Student: The target is a bacterial RNA polymerase sigma-70 factor of the ECF subfamily: MDRGFFIAQVEAGSDMMYRVAWSILQNDADVQDALQDTVLKAWEKRDRLREEKYFRTWITRILINTCYDTRKKRRPVVSLEKIPAQVPASVPDPDLALALEALPDTLRLPLVLCYSEGMSYEEAAEVLRVPLTTLRGRLHRGKGELRKELNAE

The starting nanobody, numbered sequentially along its chain, is: QVQLVESGGGVVQPGRSLRLSCAASGFTLSGGLNGWYRQAPGKQRELVASIAGRGRSTNYADSVKGRFTISRDNSKNTMYLQMNSLKPEDTAVYYCATFHFNPGIRKFVDHWGQGTQVTVSS

Folding the sequences together gives this model.
Amino acid sequence: MDRGFFIAQVEAGSDMMYRVAWSILQNDADVQDALQDTVLKAWEKRDRLREEKYFRTWITRILINTCYDTRKKRRPVVSLEKIPAQVPASVPDPDLALALEALPDTLRLPLVLCYSEGMSYEEAAEVLRVPLTTLRGRLHRGKGELRKELNAE
Amino acid sequence: QVQLVESGGGVVQPGRSLRLSCAASGFTLSGGLNGWYRQAPGKQRELVASIAGRGRSTNYADSVKGRFTISRDNSKNTMYLQMNSLKPEDTAVYYCATFHFNPGIRKFVDHWGQGTQVTVSS
Repeated sequence: MDRGFFIAQVEAGSDMMYRVAWSILQNDADVQDALQDTVLKAWEKRDRLREEKYFRTWITRILINTCYDTRKKRRPVVSLEKIPAQVPASVPDPDLALALEALPDTLRLPLVLCYSEGMSYEEAAEVLRVPLTTLRGRLHRGKGELRKELNAE
Repeated sequence: QVQLVESGGGVVQPGRSLRLSCAASGFTLSGGLNGWYRQAPGKQRELVASIAGRGRSTNYADSVKGRFTISRDNSKNTMYLQMNSLKPEDTAVYYCATFHFNPGIRKFVDHWGQGTQVTVSS
């Protein structure tokens, strides 16, 4: 893989990678570390990507795995500031952000990938390494649980 | 402030060896895409060797494979180029460089050393 292409693709996808990592780590310092580790790992593995058109899903898989590895090492730290760091102008409602944080990863990540980041169901299923039917079920349950969190019933 | 300082250049006879060092300050080399580049008179700067990640990903120009070895000592924040079986064609200014993804600005940033001269002549 050409270095110029790699750099361009990483920079083009970096805002998405930040938001996905935030949805897992909920800590800016951890997210920045995870992004840097992801870029290094992706460069080391760049010759394993067979077709360049799959770069976005491929690097997102590396990112999610990197975030999980990071979280296993930092169990006790909980960020009191749960609002995402400097993101694009369409900042989510603070109540929505808290409700999303209350969900388990199995429900939160499908919602983030599909509805926040605009991945197709097929792309999100590939990123999360689950069957499409499982992804659809998780989206359905995730929307239901999100409604409960927002209604506080 | 980020600085990269090369050392270990000099004049050597063909067939001899030389070891270049690149000491980094203000920046951790293990967090970047590191490499050695060279520029011979009248030629464009070319990649000689690169090392990334935890030091397991290395790449070499065809003209130096089997003769040169790139390495990094993370405890000293220093990168090395061991140059064996030197040839007159290896005569150049050698630069160390790093390409760092800065997650705060979400852009790659590059840093270059001042260069060290290597001359291989009889």

Tutor: Every structure and effect described here is computed rather than measured, resting on how a prediction model rates the interface.

Student: What does F101W, in the binder's CDR3, do?

Tutor: It gives a predicted gain and becomes the incumbent, the design that further mutations build on. Phenylalanine lies against target V10, S14 and V39, while tryptophan keeps S14 and reaches Y18, Q32, L35 and Q36. The larger ring plausibly spans these helices better, though the whole pose also moves. Binder F99 leaves target R3 for I7 and V10, binder Y37 meets R3, and binder R106 loses target S14 and its salt bridge to D15.

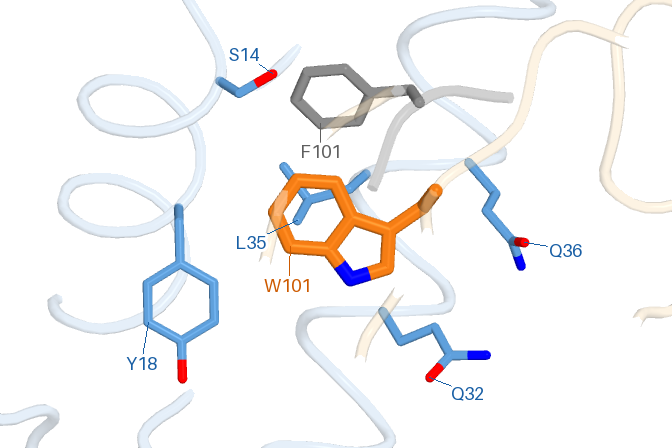
F101W is shown with the old binder laid onto the new pose, the old side chain in gray, the new one in orange and target S14, Y18, Q32, L35 and Q36 in blue. Only one of the repeated predictions is pictured each time, with dashes for its possible hydrogen bonds; the text goes by what most predictions agree on, which may be fewer bonds.

Student: How does G32N in CDR1 fare?

Tutor: The predicted loss is large. Glycine only grazes target L40, and with asparagine the model cannot place the binder reliably. There may be little room for a side chain, or the loop may need glycine's backbone freedom.

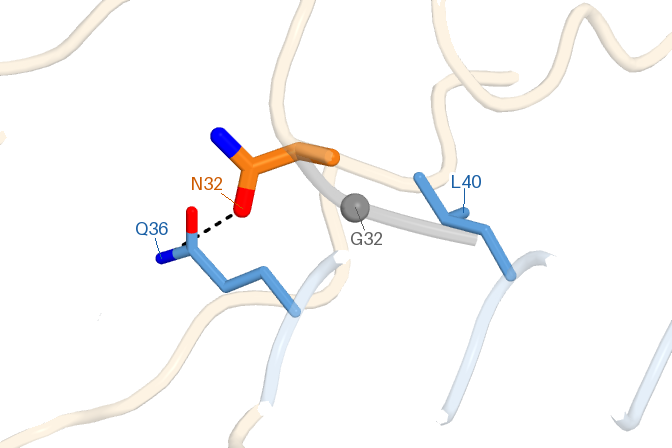
G32N is shown with target Q36 and L40.

Student: And F99Y in CDR3?

Tutor: That brings a large predicted loss. Phenylalanine contacts target I7, V10, E11 and V39, and tyrosine keeps all but E11. Binder F108 also loses its backbone hydrogen bond to target S14 and its contact with M17. The added hydroxyl probably fits this mostly nonpolar patch poorly and disturbs the loop.

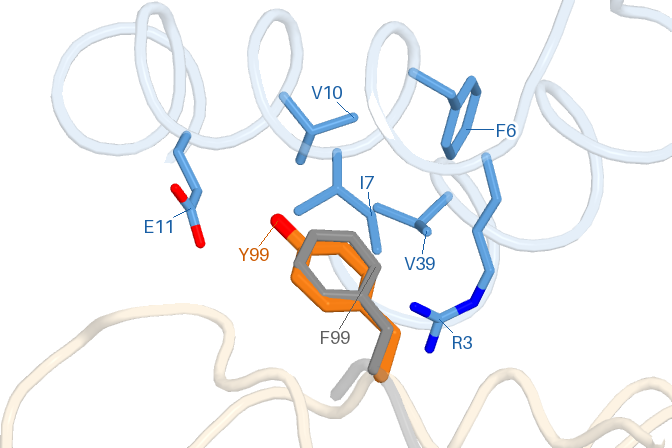
F99Y appears among target R3, F6, I7, V10, E11 and V39.

Student: What about D110Q, further along CDR3?

Tutor: A predicted gain makes this design the incumbent. Aspartate forms a salt bridge with target R3 and rests against I7; glutamine keeps only I7. Meanwhile, binder L47 picks up target R3, and binder F108 settles against target S14. That new packing may outweigh the charge pair.

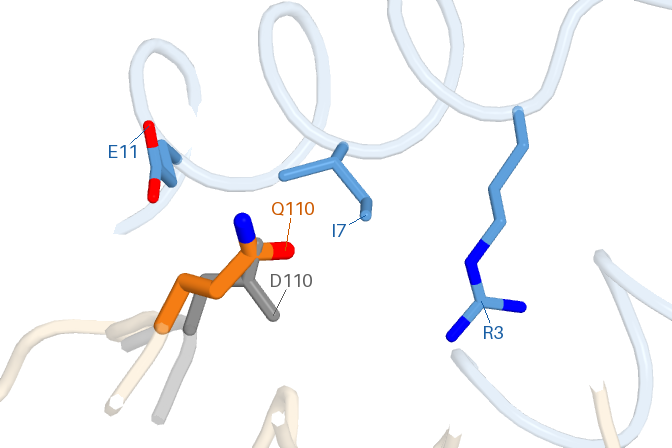
D110Q is drawn with target R3, I7 and E11.

Student: What happens with R106A in the same loop?

Tutor: It comes out as a predicted loss. Arginine lies against target Y18, whereas alanine only brushes S14 and D15. Arginine's long chain and flat end suit an aromatic neighbour, which a methyl group is presumably too short to reach.

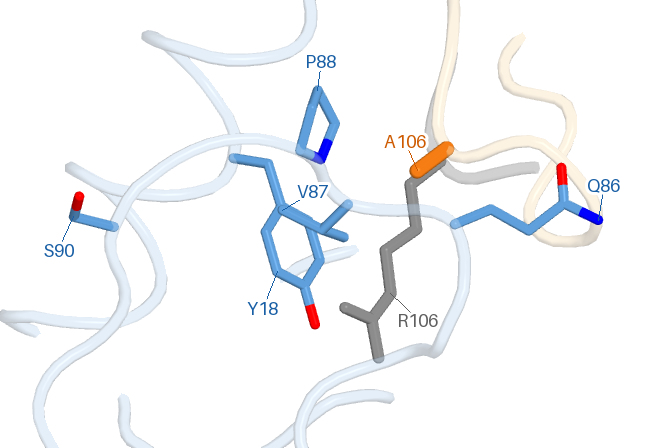
R106A is shown with target Y18, Q86, V87, P88 and S90.

Student: How about G53K in CDR2?

Tutor: The model predicts a loss. Glycine just reaches target L40, and lysine finds no consistent partner. The binder repositions, gaining hydrogen bonds from its G32 backbone to target Q36 and from its Q110 to target R3, while its W112 replaces its L47 against R3. Those extra bonds apparently do not make up for the altered fit.

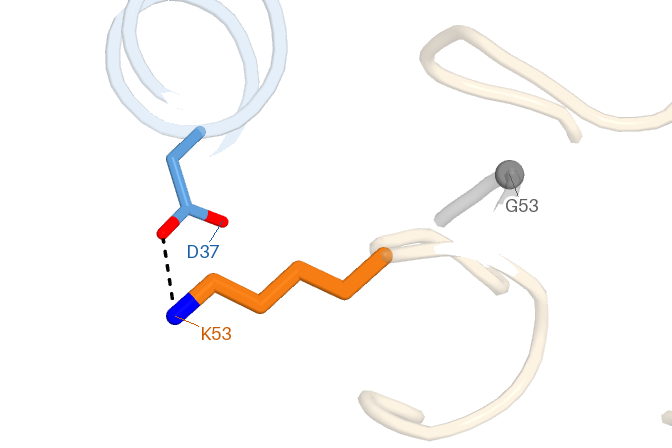
G53K appears with target D37, the old binder laid onto the new pose.

Student: What does S50W, also in CDR2, give?

Tutor: It gives a predicted loss. Serine has only a glancing contact with target R3. Tryptophan does reach target W43, but binder Y37 loses its hydrogen bond to R3. The bulky ring may disrupt more than it adds.

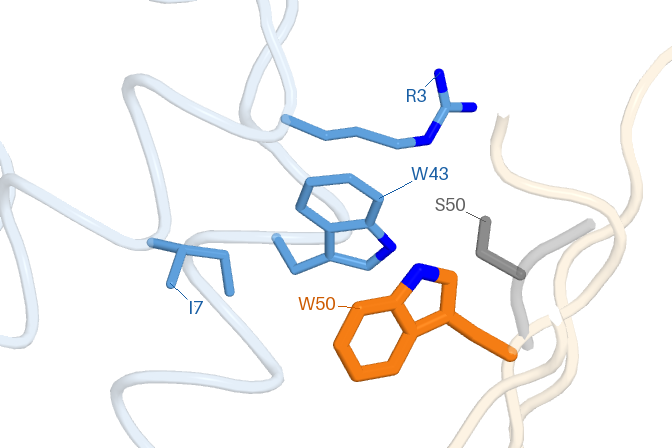
S50W is drawn with target R3, I7 and W43.

Student: Back in CDR3, what about W101K?

Tutor: A large loss is predicted. Tryptophan covers target S14, Y18, Q32, L35 and Q36, while the lysine design has no dependable placement. A flexible, charged chain seems a poor substitute for that broad ring.

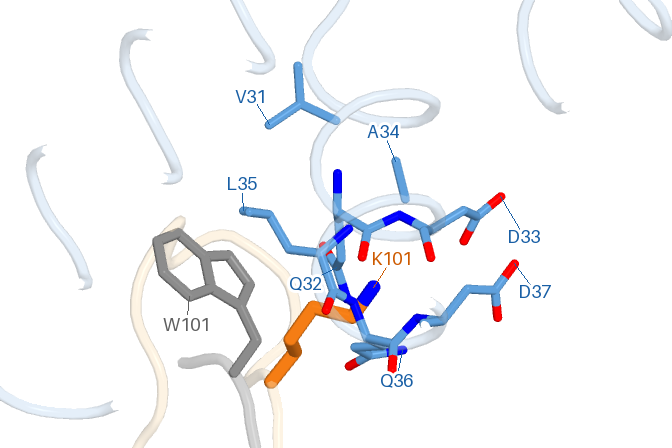
W101K is laid onto the earlier design's pose, beside target V31 through D37.

Student: And S50A in CDR2?

Tutor: This is a predicted loss. Serine's faint contact with target R3 goes, and alanine makes no lasting one of its own. So small a change in contacts does not explain the result.

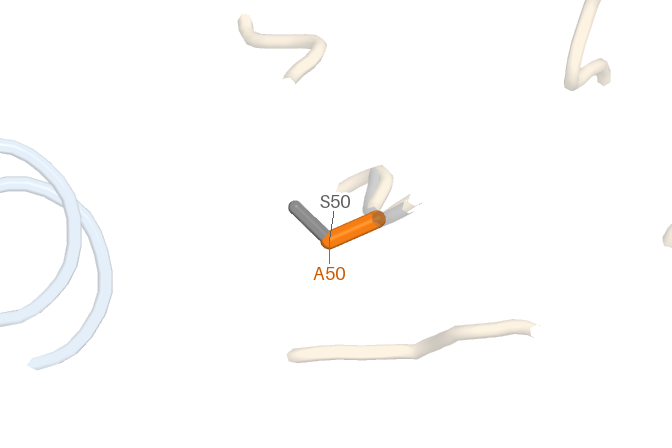
S50A is shown with the old binder laid onto the new pose and no target residue near enough to draw.

Student: How does Q110P in CDR3 compare?

Tutor: It shows a predicted loss against the incumbent. Glutamine rests on target I7, but proline only skims E11. Proline also restricts the backbone and removes its amide hydrogen, so loop shape could matter alongside the missing contact.

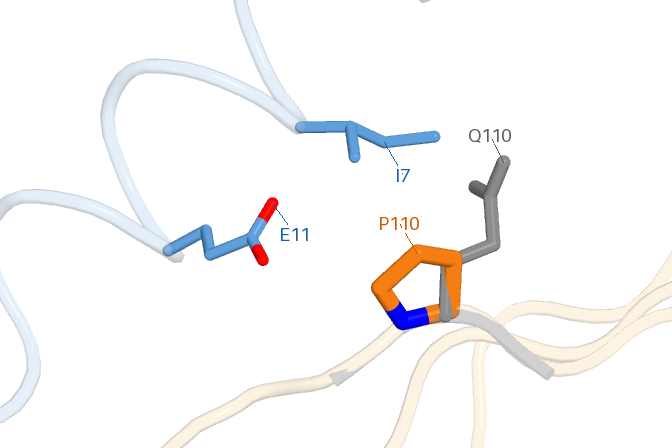
Q110P appears with target I7 and E11.

Student: What is the effect of L33R in CDR1?

Tutor: The result is a large predicted loss. Leucine nestles among target F6, V39, L40 and W43, with a backbone hydrogen bond to R3. With arginine, no convincing arrangement emerges. The likely reason is the cost of burying a charge among hydrophobic side chains.

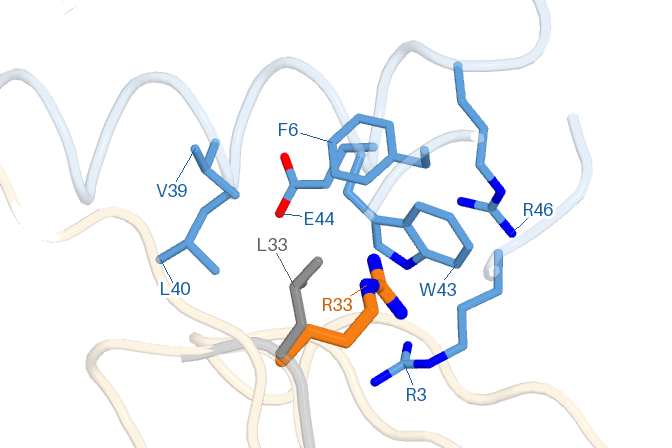
L33R is laid onto the earlier design's pose, with target residues including R3, F6, V39, L40 and W43.

Student: What about F99V in CDR3?

Tutor: Valine brings a predicted loss. Of phenylalanine's target partners, I7, V10, E11 and V39, only I7 remains, and binder F108 stops packing against target S14. Valine is hydrophobic, but appears too small to fill the space.

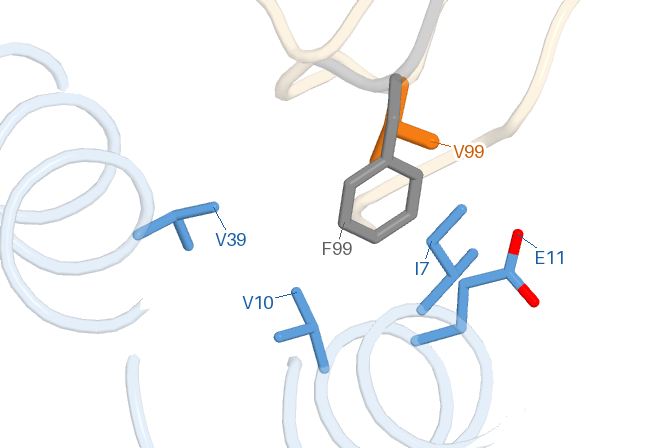
F99V is shown with target I7, V10, E11 and V39.

Student: And K107R in that loop?

Tutor: It yields a predicted gain and joins F101W and D110Q in the incumbent. Lysine touches target S14 and forms a salt bridge with D15. Arginine keeps S14 and trades the bridge for a hydrogen bond to the backbone of target E11. Since both are positive, the benefit probably comes from arginine's reach and hydrogen-bonding geometry.

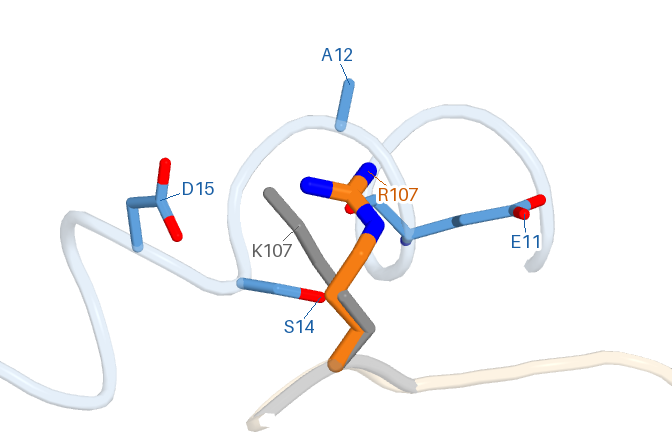
K107R is drawn with target E11, A12, S14 and D15.

Student: What does G32E do in CDR1?

Tutor: It causes a large predicted loss. Where glycine grazes target L40, glutamate only grazes Q36 and L40, and the neighbouring binder L33 loses its packing against L40. As with asparagine, replacing glycine may crowd or reshape the loop.

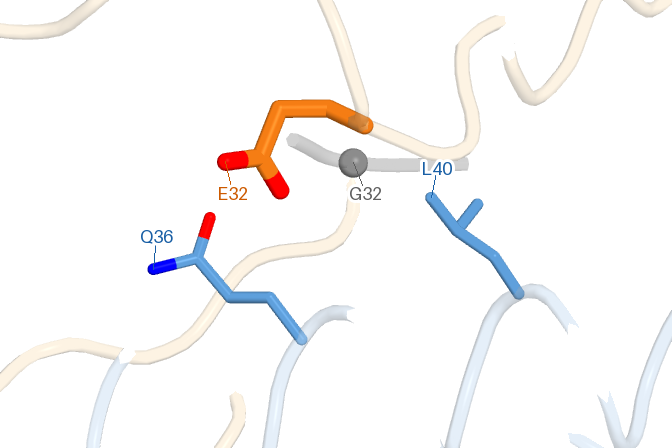
G32E appears with target Q36 and L40.

Student: How does F99L in CDR3 turn out?

Tutor: The prediction is a large loss. Leucine retains target I7 and V10 but gives up E11 and V39. Binder Q110 regains a contact with target I7 that the incumbent lacks, while binder F108 loses its packing on target S14. Phenylalanine's flat, unsubstituted ring seems to fit best, though the contacts do not explain why leucine costs more than valine.

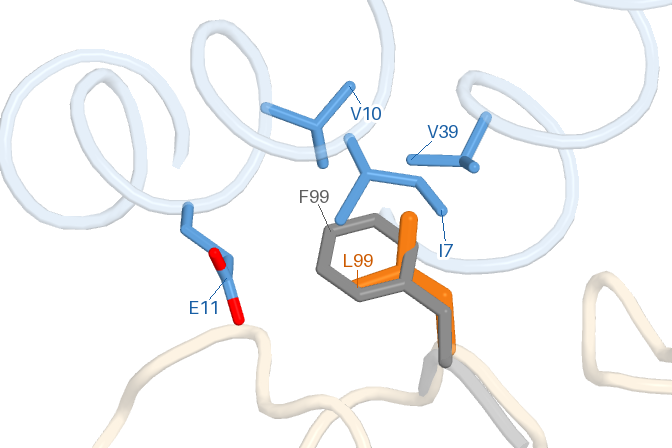
F99L is drawn with target I7, V10, E11 and V39.

Student: What about W101V nearby?

Tutor: That design suffers a large predicted loss. The incumbent's tryptophan lies across target S14, Y18, Q32 and L35, and with valine the binding position is uncertain. Taken with phenylalanine and lysine, this suggests that a large aromatic surface matters here.

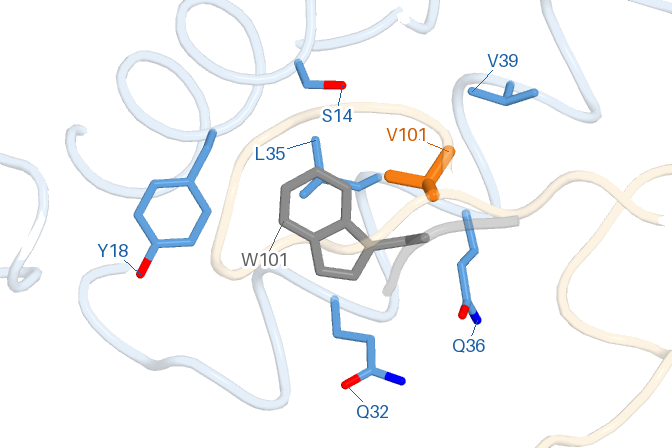
W101V is laid onto the earlier design's pose, with target S14, Y18, Q32, L35, Q36 and V39.

Student: And G55S in CDR2?

Tutor: It leads to a predicted loss. Glycine has no stable target partner, and serine scarcely reaches target E44. Binder R54 gains a salt bridge to target D37 and binder Y37 packs against target R3, but binder L33 loses target F6 and V39. That hydrophobic packing may be worth more than the additions.

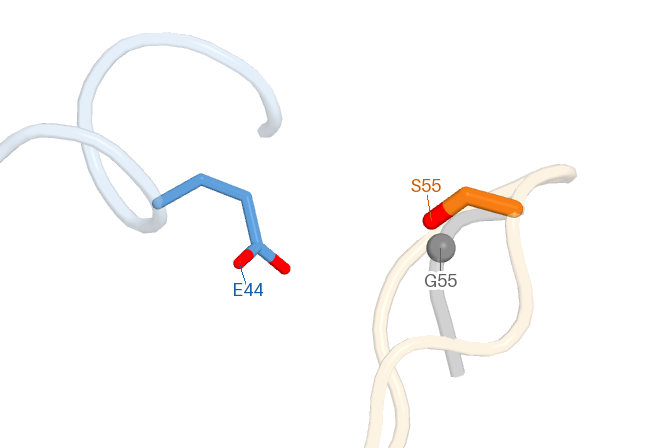
G55S is shown with target E44.

Student: Which design is best overall?

Tutor: F101W/D110Q/K107R, with a large predicted gain over the start and a confidently modelled interface. Its sequence is: QVQLVESGGGVVQPGRSLRLSCAASGFTLSGGLNGWYRQAPGKQRELVASIAGRGRSTNYADSVKGRFTISRDNSKNTMYLQMNSLKPEDTAVYYCATFHWNPGIRRFVQHWGQGTQVTVSS

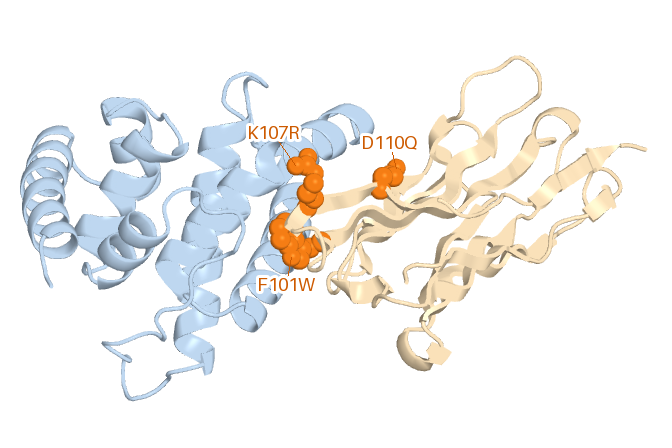
The whole final complex shows the target in pale blue and the binder in pale orange, with the side chains of F101W/D110Q/K107R as orange spheres.

Student: So what does this target want from a binder?

Tutor: The predictions favor closely fitted hydrophobic side chains against its helices, mostly from CDR3. They prefer tryptophan at binder position 101, across target S14, Y18, Q32 and L35, and phenylalanine at 99, against target I7, V10, E11 and V39. In CDR1 they favor leucine at 33, among target F6, V39, L40 and W43. Binder F108 covers target V10, S14, M17, L35 and V39, though no mutation tests it.

Around that core, they favor arginine at binder position 106 beside target Y18, arginine at 107 bonding to the backbone of target E11, and glutamine over aspartate or proline at 110. They also favor keeping binder G32, G53, G55 and S50. They weigh against a positive charge at 33 or 101, smaller side chains at 99 or 101, and a hydroxyl on the ring at 99. An added salt bridge or hydrogen bond does not ensure stronger predicted binding when existing packing is lost along with it.